A nanobody against ribosomal silencing factor RsfS

The starting design is a nanobody that meets its target, the bacterial ribosomal silencing factor RsfS, with all three CDR loops and part of its framework. All structures and binding outcomes here are predictions about the interface, with no experiment behind them.

Target sequence: MSELGSDNFQVEPSEHPVLDTHTAVRSEESRAMALRVAEVISDTPASDTLVIDIQDLSSVADYFVICSGDNDRQVRAISRELLDRFEEAGLRPRRQEGDPSSGWMVMDYGDVIVHIFNTRQREFYRLEELWAEAPTLLAIQ

Starting nanobody: DVQLQESGGGLVQAGGSLRLSCAASGSFSDYDAVGWWRQAPGKEREFVARIIYGGSARLADSVKGRFTISIDSAENTLALQMNRLKPEDTAVYYCFAFELMWYWGQGTQVTVSS

Predicted structure:
């Protein structure tokens, strides 16, 4: 049973055949992962969620997913929900940095890196401004 | 941990020049972004300049044409050459590096007298 219009985060796969291009396949997978992260975050109290495409501007990842919680407690709740939902799918981050009491958590899923800030730290770092040239794939208030 | 140390700040007359340097415990070429922020008294922190992976540099509009950012790979230092300084450039200047998290130094004071 599906509801029309209620599943706005799904992206139809590309059917374009690629004979020997791992970059194209990886780009599709990393893009889908970034959108999946944003979907999970949309079920939390997070605000100001951005997905930015940094693959031409970074050696470590293809996408940043950046979001805010109102306070350290919400940062903790957002990070736990994300970790739990992906662990159910058999995925764990390669690395985690920061902690909720610092107001900034980073979860490294390889090609997708998730940044969870409290509002104060989001404004202080303005991380997305470092990559102002990067295309924005998705923005959710 | 990444440790950053700024140097080269000081007092200078308007129209003068200063060169700021930042030394790091790791190679600057290994970071996704390196650069400079500044904070003037009573103002919010302001982006000044950065270099991203691949060597692309960006400078704030307020300093374009006057400031130059560069990395000296042999000395492993990040530099900010500041020319034609104005009183509004007075601030504490912070070096930063970014990989997954931000790293930055304690800052160096630049004071431009009129």
């Amino acid at each position: 049973m599906s509801e029309l219009g209620s599943d706005n985060f799904q992206v139809e796969p590309s059917e374009h055949p690629v004979l020997d291009t791992h970059t194209a396949v990886r780009s599709e997978e990393s893009r889908a992962m970034a959108l999946r992260v944003a979907e999970v975050i949309s079920d939390t109290p997070a605000s100001d969620t951005l997905v930015i495409d940094i693959q031409d501007l970074s050696s470590v990842a293809d996408y940043f997913v950046i979001c805010s919680g109102d306070n350290d407690r919400q940062v903790r709740a957002i990070s736990r929900e994300l970790l739990d939902r992906f662990e159910e799918a058999g995925l764990r981050p390669r690395r985690q940095e920061g902690d909720p009491s610092s107001g900034w958590m980073v979860m490294d899923y390889g090609d997708v890196i998730v940044h969870i800030f409290n509002t104060r730290q989001r404004e202080f770092y303005r991380l997305e401004e470092l990559w102002a040239e990067a295309p924005t794939l998705l923005a959710i208030q | 941990d990444v440790q950053l140390q700024e140097s080269g700040g000081g007092l200078v007359q308007a129209g003068g020049s200063l060169r700021l340097s930042c030394a790091a415990s790791g190679s600057f070429s290994d970071y996704d972004a390196v650069g400079w922020w500044r904070q003037a008294p009573g103002k919010e922190r302001e982006f000044v300049a950065r270099i991203i992976y691949g060597g692309s540099a960006r400078l704030a509009d307020s300093v374009k044409g006057r400031f130059t950012i560069s990395i000296d790979s042999a000395e492993n230092t990040l530099a900010l050459q500041m020319n034609r300084l104005k009183p509004e450039d007075t601030a504490v200047y912070y070096c930063f590096a970014f990989e997954l998290m931000w790293y930055w130094g304690q800052g160096t004071q630049v004071t431009v007298s009129s």

Numbering runs sequentially along each chain, without an antibody scheme. In CDR3, Phe96, Phe98 and Trp102 cover a largely hydrophobic target patch that includes Phe64, Trp104, Leu127, Leu130 and Trp131, while binder Leu100 and Met101 lie around target Val106. CDR1 and CDR2 meet the target loop from Leu57 to Ser59, and CDR2 also reaches target Glu129 and Glu133. Framework Glu44 forms a salt bridge with target Arg126. Each variant mutates the best nanobody so far, called the reference.

The first variant changes aspartate 32 to glutamate and arginine 58 to tyrosine. Asp32 hydrogen-bonds to target Ser58 and Ser59, and binder Arg58 to the backbone of target Glu129. The predicted effect is negative. Glu32 reaches target Val60 and Trp131 but releases Ser59, and Tyr58 merely rests against target Ala132. The lost hydrogen bonds may outweigh the added packing.

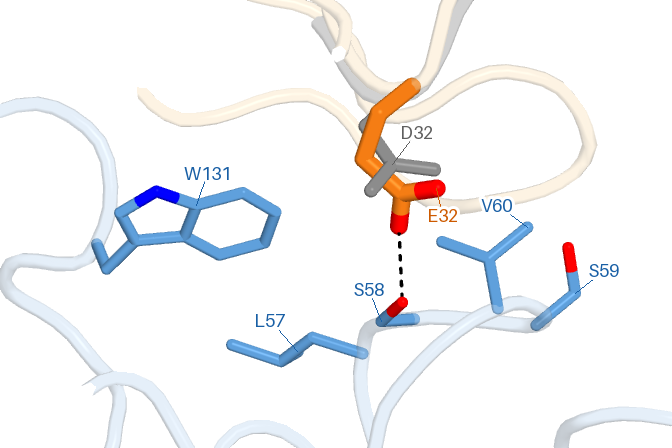
Aspartate 32 to glutamate near target Ser58, Ser59 and Trp131, with the old side chain gray, the new one orange and target residues blue. Dashes in these pictures mark polar contacts in a single prediction; the discussion ignores those that don't recur across predictions.

The next variant takes tyrosine 53 to serine and glycine 54 to lysine. Tyr53 leans on target Ser58 and Ser59, while Gly54 has no lasting contact. The pair is predicted to boost binding greatly and becomes the reference. The pose shifts: Ser53 hydrogen-bonds to target Ser59, and Lys54 lies along the target loop, bonding to the backbone of Gln55 and Leu57. Binder Glu99 also gains a salt bridge with target Arg95. A closer polar fit to the loop is the likely reason, though neither mutation can be credited alone.

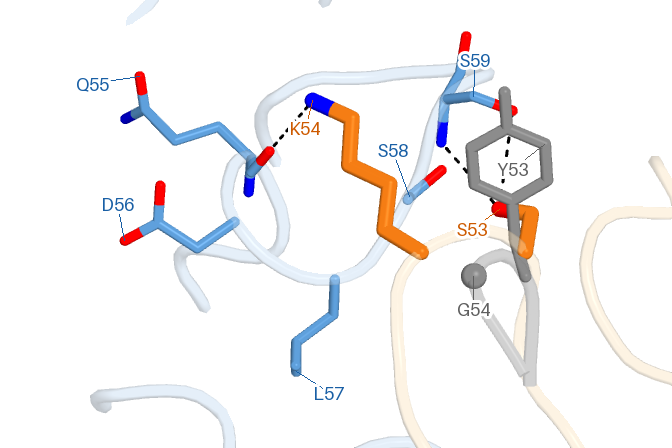
Tyrosine 53 to serine and glycine 54 to lysine beside target Gln55 through Ser59.

Arginine 50 to isoleucine comes with methionine 101 to leucine. Arg50 bonds to the backbone of target Leu130 and pairs with Glu133, and Met101 touches target Glu97, Trp104 and Val106. The result is computed to be unfavorable. Ile50 keeps only nonpolar contact with Leu130, and Leu101 misses Val106. Losing either the arginine's polar bonds or the methionine's reach could account for this.

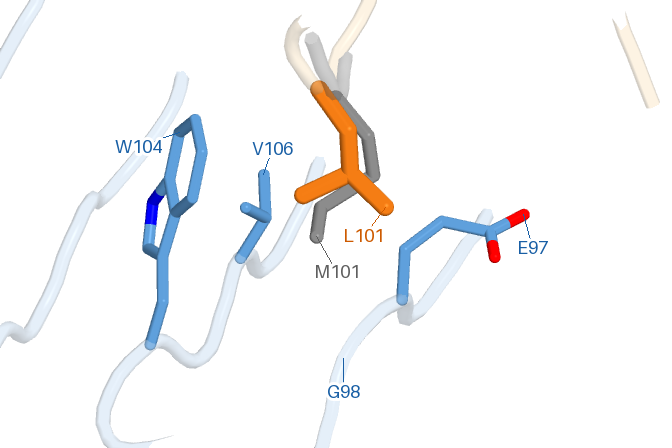
Methionine 101 to leucine near target Glu97, Trp104 and Val106.

Another variant combines aspartate 32 to methionine, isoleucine 52 to methionine and glycine 55 to tryptophan. Asp32 now bonds to target Ser58 and touches Val60 and Trp131, Ile52 sits against target Leu57 and Trp131, and Gly55 has no regular partner. The predicted effect is strongly negative. Met32 gives up the hydrogen bond, Met52 trades Leu57 for target Leu130, and Trp55 only grazes target Val11. Binder Ser53 also loses a bond to target Ser59, suggesting a looser hold on that loop.

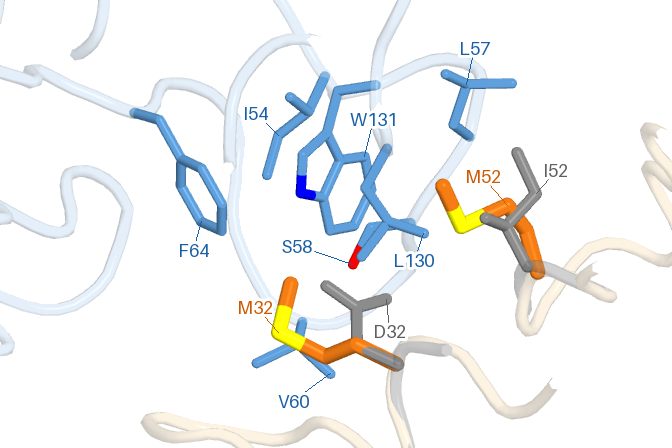
Aspartate 32 to methionine and isoleucine 52 to methionine among target Leu57, Ser58, Val60 and Trp131.

Next come arginine 50 to asparagine and leucine 100 to isoleucine. Arg50 engages target Leu130 and Glu133, and Leu100 lies among target Arg95, Glu97, Val106, Asp108 and Ile113. Together they are predicted to diminish binding. Asn50 touches Leu130 without the backbone bond or salt bridge, and Ile100 loses Asp108. Reduced reach at either position is a plausible cause.

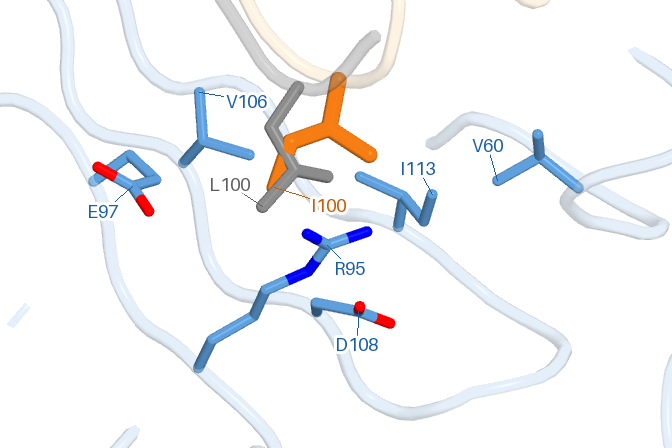
Leucine 100 to isoleucine near target Arg95, Val106, Asp108 and Ile113.

Lysine 54 to methionine is tested alone. Lys54 runs along target Asp56 through Ser59 and bonds to the backbone of Gln55 and Leu57. The mutation is computed to be unfavorable. Met54 preserves the main-chain bond to Leu57 but loses Gln55 and Asp56. Methionine is similarly long but lacks the charged amino group, so that tip probably matters.

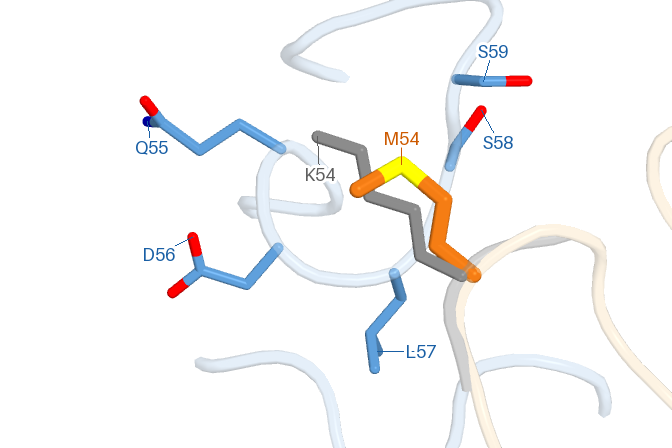
Lysine 54 to methionine beside target Gln55, Asp56 and Leu57.

In CDR3, phenylalanine 96 to arginine accompanies phenylalanine 98 to arginine. Phe96 touches target Leu130, and Phe98 nestles among target Phe64, Trp104, His115 and Leu127. This is predicted to diminish binding sharply. No reliable placement of the nanobody emerges, so its contacts are unknown. Burying positive charges in a hydrophobic patch is presumably too costly.

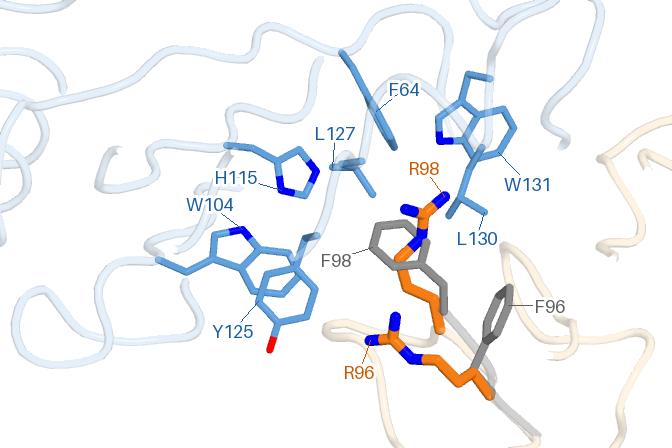
Phenylalanines 96 and 98 to arginine, laid onto the reference pose, near target Phe64, Trp104 and Leu130.

The same loop then receives phenylalanine 96 to serine, phenylalanine 98 to tyrosine and leucine 100 to valine. The two rings cover the target patch from Phe64 to Leu130, and Leu100 occupies the site around target Val106. The combination is computed to be highly unfavorable. Ser96 makes no sustained contact, Tyr98 bonds to target His115 but leaves Trp104 and Leu127, and Val100 retains only target Arg95 and Val106. The new bond apparently cannot repay so much lost packing.

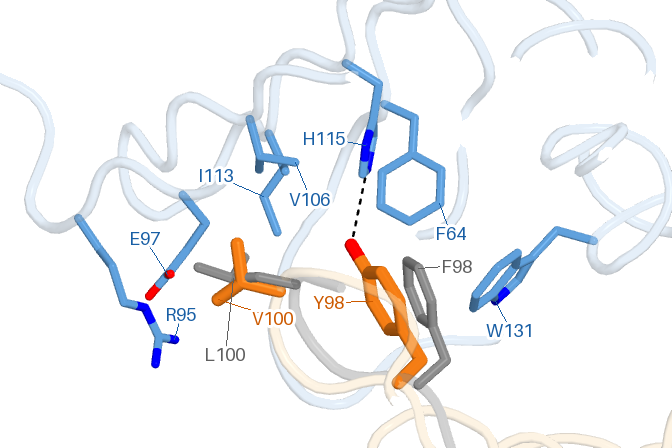
Leucine 100 to valine and phenylalanine 98 to tyrosine near target Phe64, Val106 and His115.

Aspartate 32 to threonine is paired with isoleucine 52 to phenylalanine. Asp32 bonds to target Ser58, and Ile52 contacts target Leu57 and Trp131. The predicted effect is negative. Phe52 additionally reaches target Glu133, but Thr32 touches Ser58 without bonding, and binder Ser53 loses a bond to target Ser59. These polar losses may be responsible.

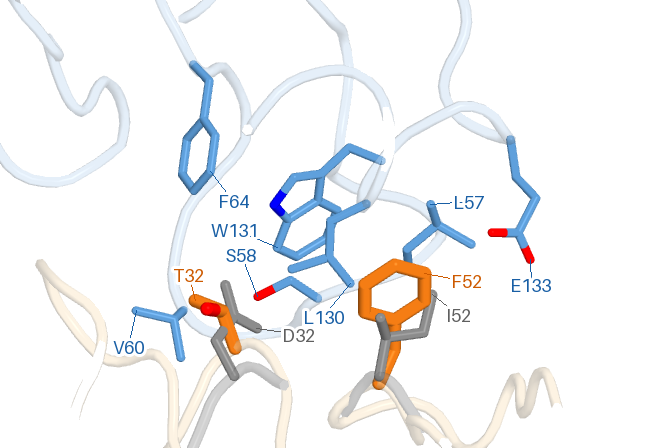
Aspartate 32 to threonine and isoleucine 52 to phenylalanine near target Ser58, Trp131 and Glu133.

Isoleucine 52 to leucine, on its own, reshapes the side chain facing target Leu57 and Trp131. It is computed to be favorable and is carried forward. Leu52 has the same partners, while binder Ala33 gains contact with Trp131. Moving the branch point may let the loops settle better, although the contacts reveal little.

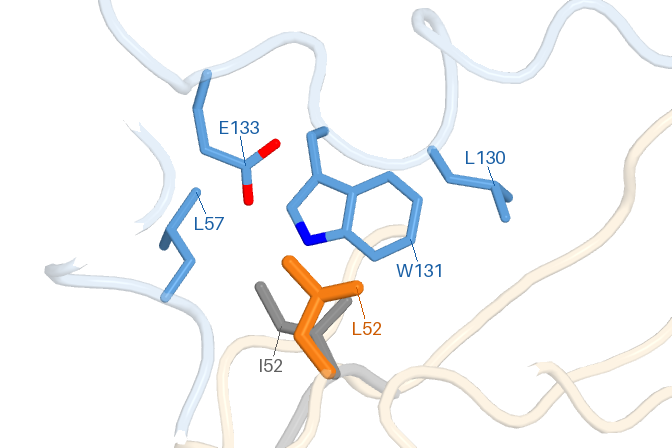
Isoleucine 52 to leucine beside target Leu57 and Trp131.

The following variant changes aspartate 32 to phenylalanine and lysine 54 to asparagine. Asp32 bonds to target Ser58, and Lys54 holds target Gln55 and Leu57 through Ser59. The predicted effect is strongly negative. Phe32 finds hydrophobic partners, including target Ile54, Phe64 and Ile113, but loses the Ser58 bond. Asn54 bonds to the backbone of target Asp56 instead of Gln55 and leaves both serines. Binder Ala33 and Phe96 also lose contacts, so the bulky ring may displace its neighbors.

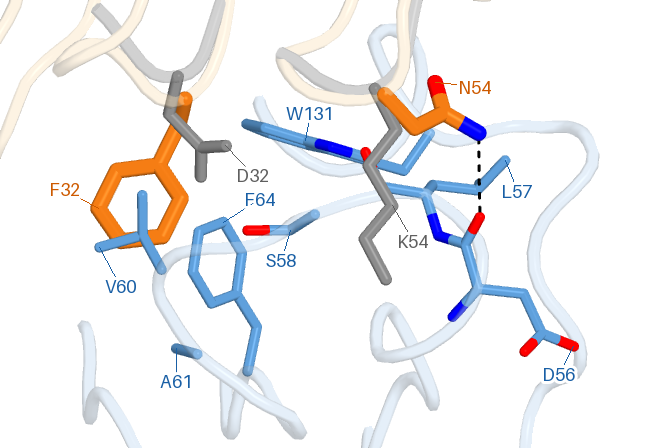
Aspartate 32 to phenylalanine and lysine 54 to asparagine near target Asp56, Ser58 and Phe64.

Serine 53 to aspartate alters a residue that hydrogen-bonds to target Ser59. It is predicted to diminish binding. Asp53 keeps those bonds, but binder Asp32 loses target Ser58 and Trp131, and binder Ala33 also leaves Trp131. Repulsion between the nearby aspartates is one possible explanation.

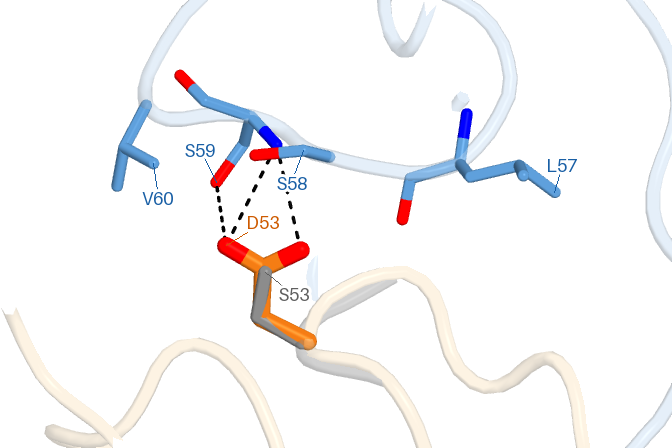
Serine 53 to aspartate near target Ser58 and Ser59, with the old binder laid onto the new pose.

Leucine 52 to isoleucine, serine 53 to alanine and arginine 58 to glutamine come together. Leu52 touches target Leu57 and Trp131, Ser53 bonds to target Ser59, and Arg58 to the backbone of target Glu129. The set is computed to be very unfavorable. Ile52 adds target Leu130, Ala53 scarcely meets the loop, and Gln58 bonds to target Glu133, which loses its salt bridge to binder Arg50. Undoing the leucine mutation probably compounds these polar losses.

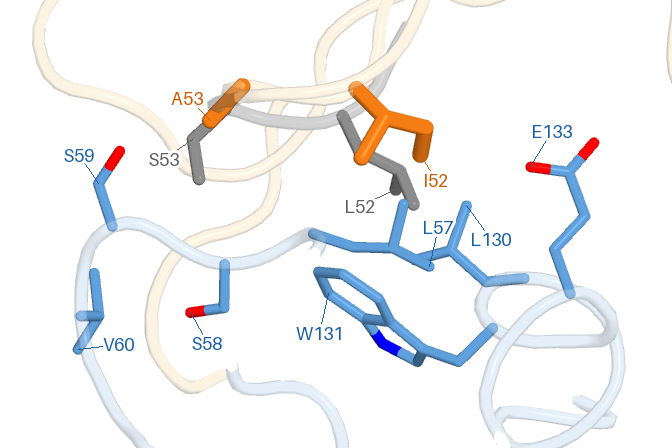
Leucine 52 to isoleucine and serine 53 to alanine near target Leu57, Ser59 and Trp131.

Another set comprises leucine 52 to tyrosine, arginine 58 to alanine and tryptophan 102 to leucine. Leu52 faces target Leu57 and Trp131, Arg58 bonds to target Glu129, and Trp102 covers target Trp104, Tyr125, Leu127 and Leu130. The variant is predicted to boost binding and becomes the reference. Tyr52 keeps the leucine's partners, adds target Glu133 and bonds to the backbone of Leu130. Ala58 touches Glu133, Leu102 retains target Trp104 and Tyr125, and binder Ser53 gains a main-chain bond to Leu57. The tyrosine hydroxyl may supply what phenylalanine could not, but its contribution is not isolated.

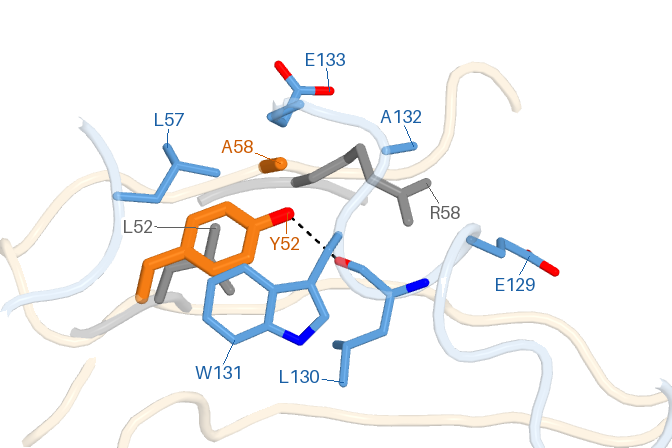
Leucine 52 to tyrosine and arginine 58 to alanine near target Leu57, Leu130 and Glu133.

Serine 53 to glycine is tried with leucine 100 to methionine. Ser53 bonds to target Leu57 and Ser59, and Leu100 sits around target Val106 and Ile113. The predicted effect is essentially neutral, and the reference stays. Gly53 keeps only the Leu57 bond, and Met100 loses Ile113. Binder Asp32 takes over bonding to Ser59, which may compensate.

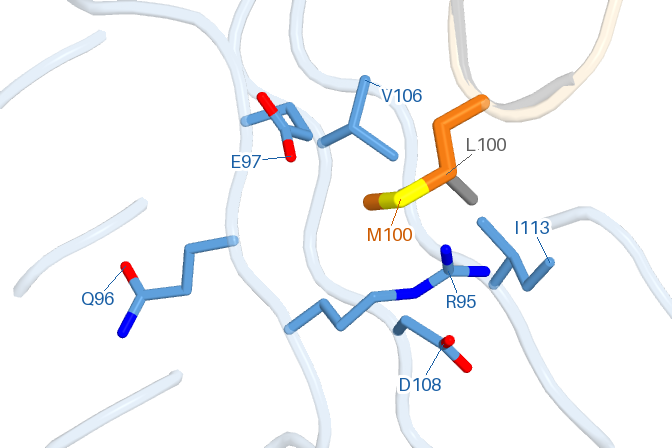
Leucine 100 to methionine near target Arg95, Val106 and Ile113.

A further variant brings aspartate 32 to glutamine, tyrosine 52 to lysine and serine 53 to isoleucine. Asp32 bonds to target Ser58, Tyr52 spans target Leu57, Leu130, Trp131 and Glu133, and Ser53 bonds to target Leu57 and Ser59. It is predicted to diminish binding greatly. Gln32 preserves the aspartate's contacts, Lys52 forms a salt bridge with Glu133 but leaves Leu57 and Leu130, and Ile53 only brushes Ser59. Binder Lys54 also loses its main-chain bond, suggesting that CDR2 peels away from the target loop.

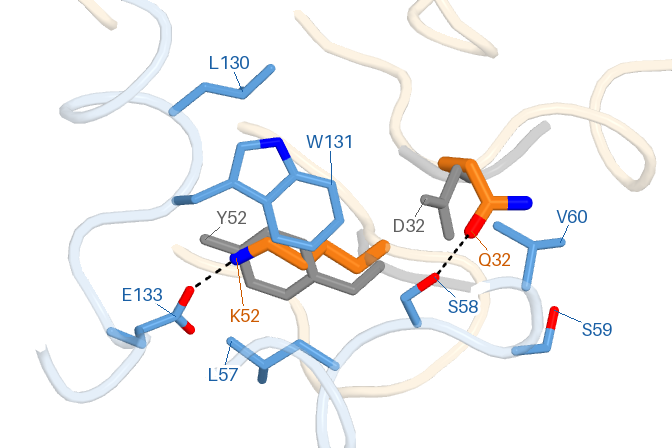
Aspartate 32 to glutamine and tyrosine 52 to lysine near target Ser58, Trp131 and Glu133.

The best design carries Tyr52, Ser53, Lys54, Ala58 and Leu102. It is computed to be far more favorable than the start, with a confidently modelled interface.

Final nanobody: DVQLQESGGGLVQAGGSLRLSCAASGSFSDYDAVGWWRQAPGKEREFVARIYSKGSAALADSVKGRFTISIDSAENTLALQMNRLKPEDTAVYYCFAFELMLYWGQGTQVTVSS

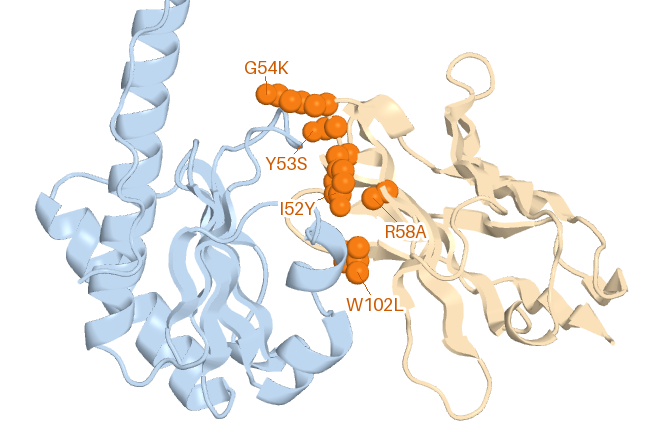
The final complex, with the target pale blue, the binder pale orange and side chains that differ from the start as orange spheres.

The predictions favor a binder that covers the target's hydrophobic patch while hydrogen-bonding along its loop from Gln55 to Ser59. For the patch and the adjoining strands, that means phenylalanines at binder positions 96 and 98 and nonpolar side chains with good reach at 100 and 101, while 102 can be leucine in the final combination. For the loop, they favor aspartate at binder position 32, a small uncharged residue at 53, with serine best supported, and lysine at 54. Between target Leu57 and Trp131, binder position 52 suits leucine or, alongside Ala58 and Leu102, tyrosine, with binder Arg50 bonding to the target backbone nearby.

The predictions disfavor charging or shrinking the CDR3 residues at 96, 98 and 100, placing an acid at 53, and trading the loop's hydrogen bonds for hydrophobic bulk. Only the preferences for leucine over isoleucine at 52, serine over aspartate at 53 and lysine over methionine at 54 rest on single mutations; the others are inferred from combinations.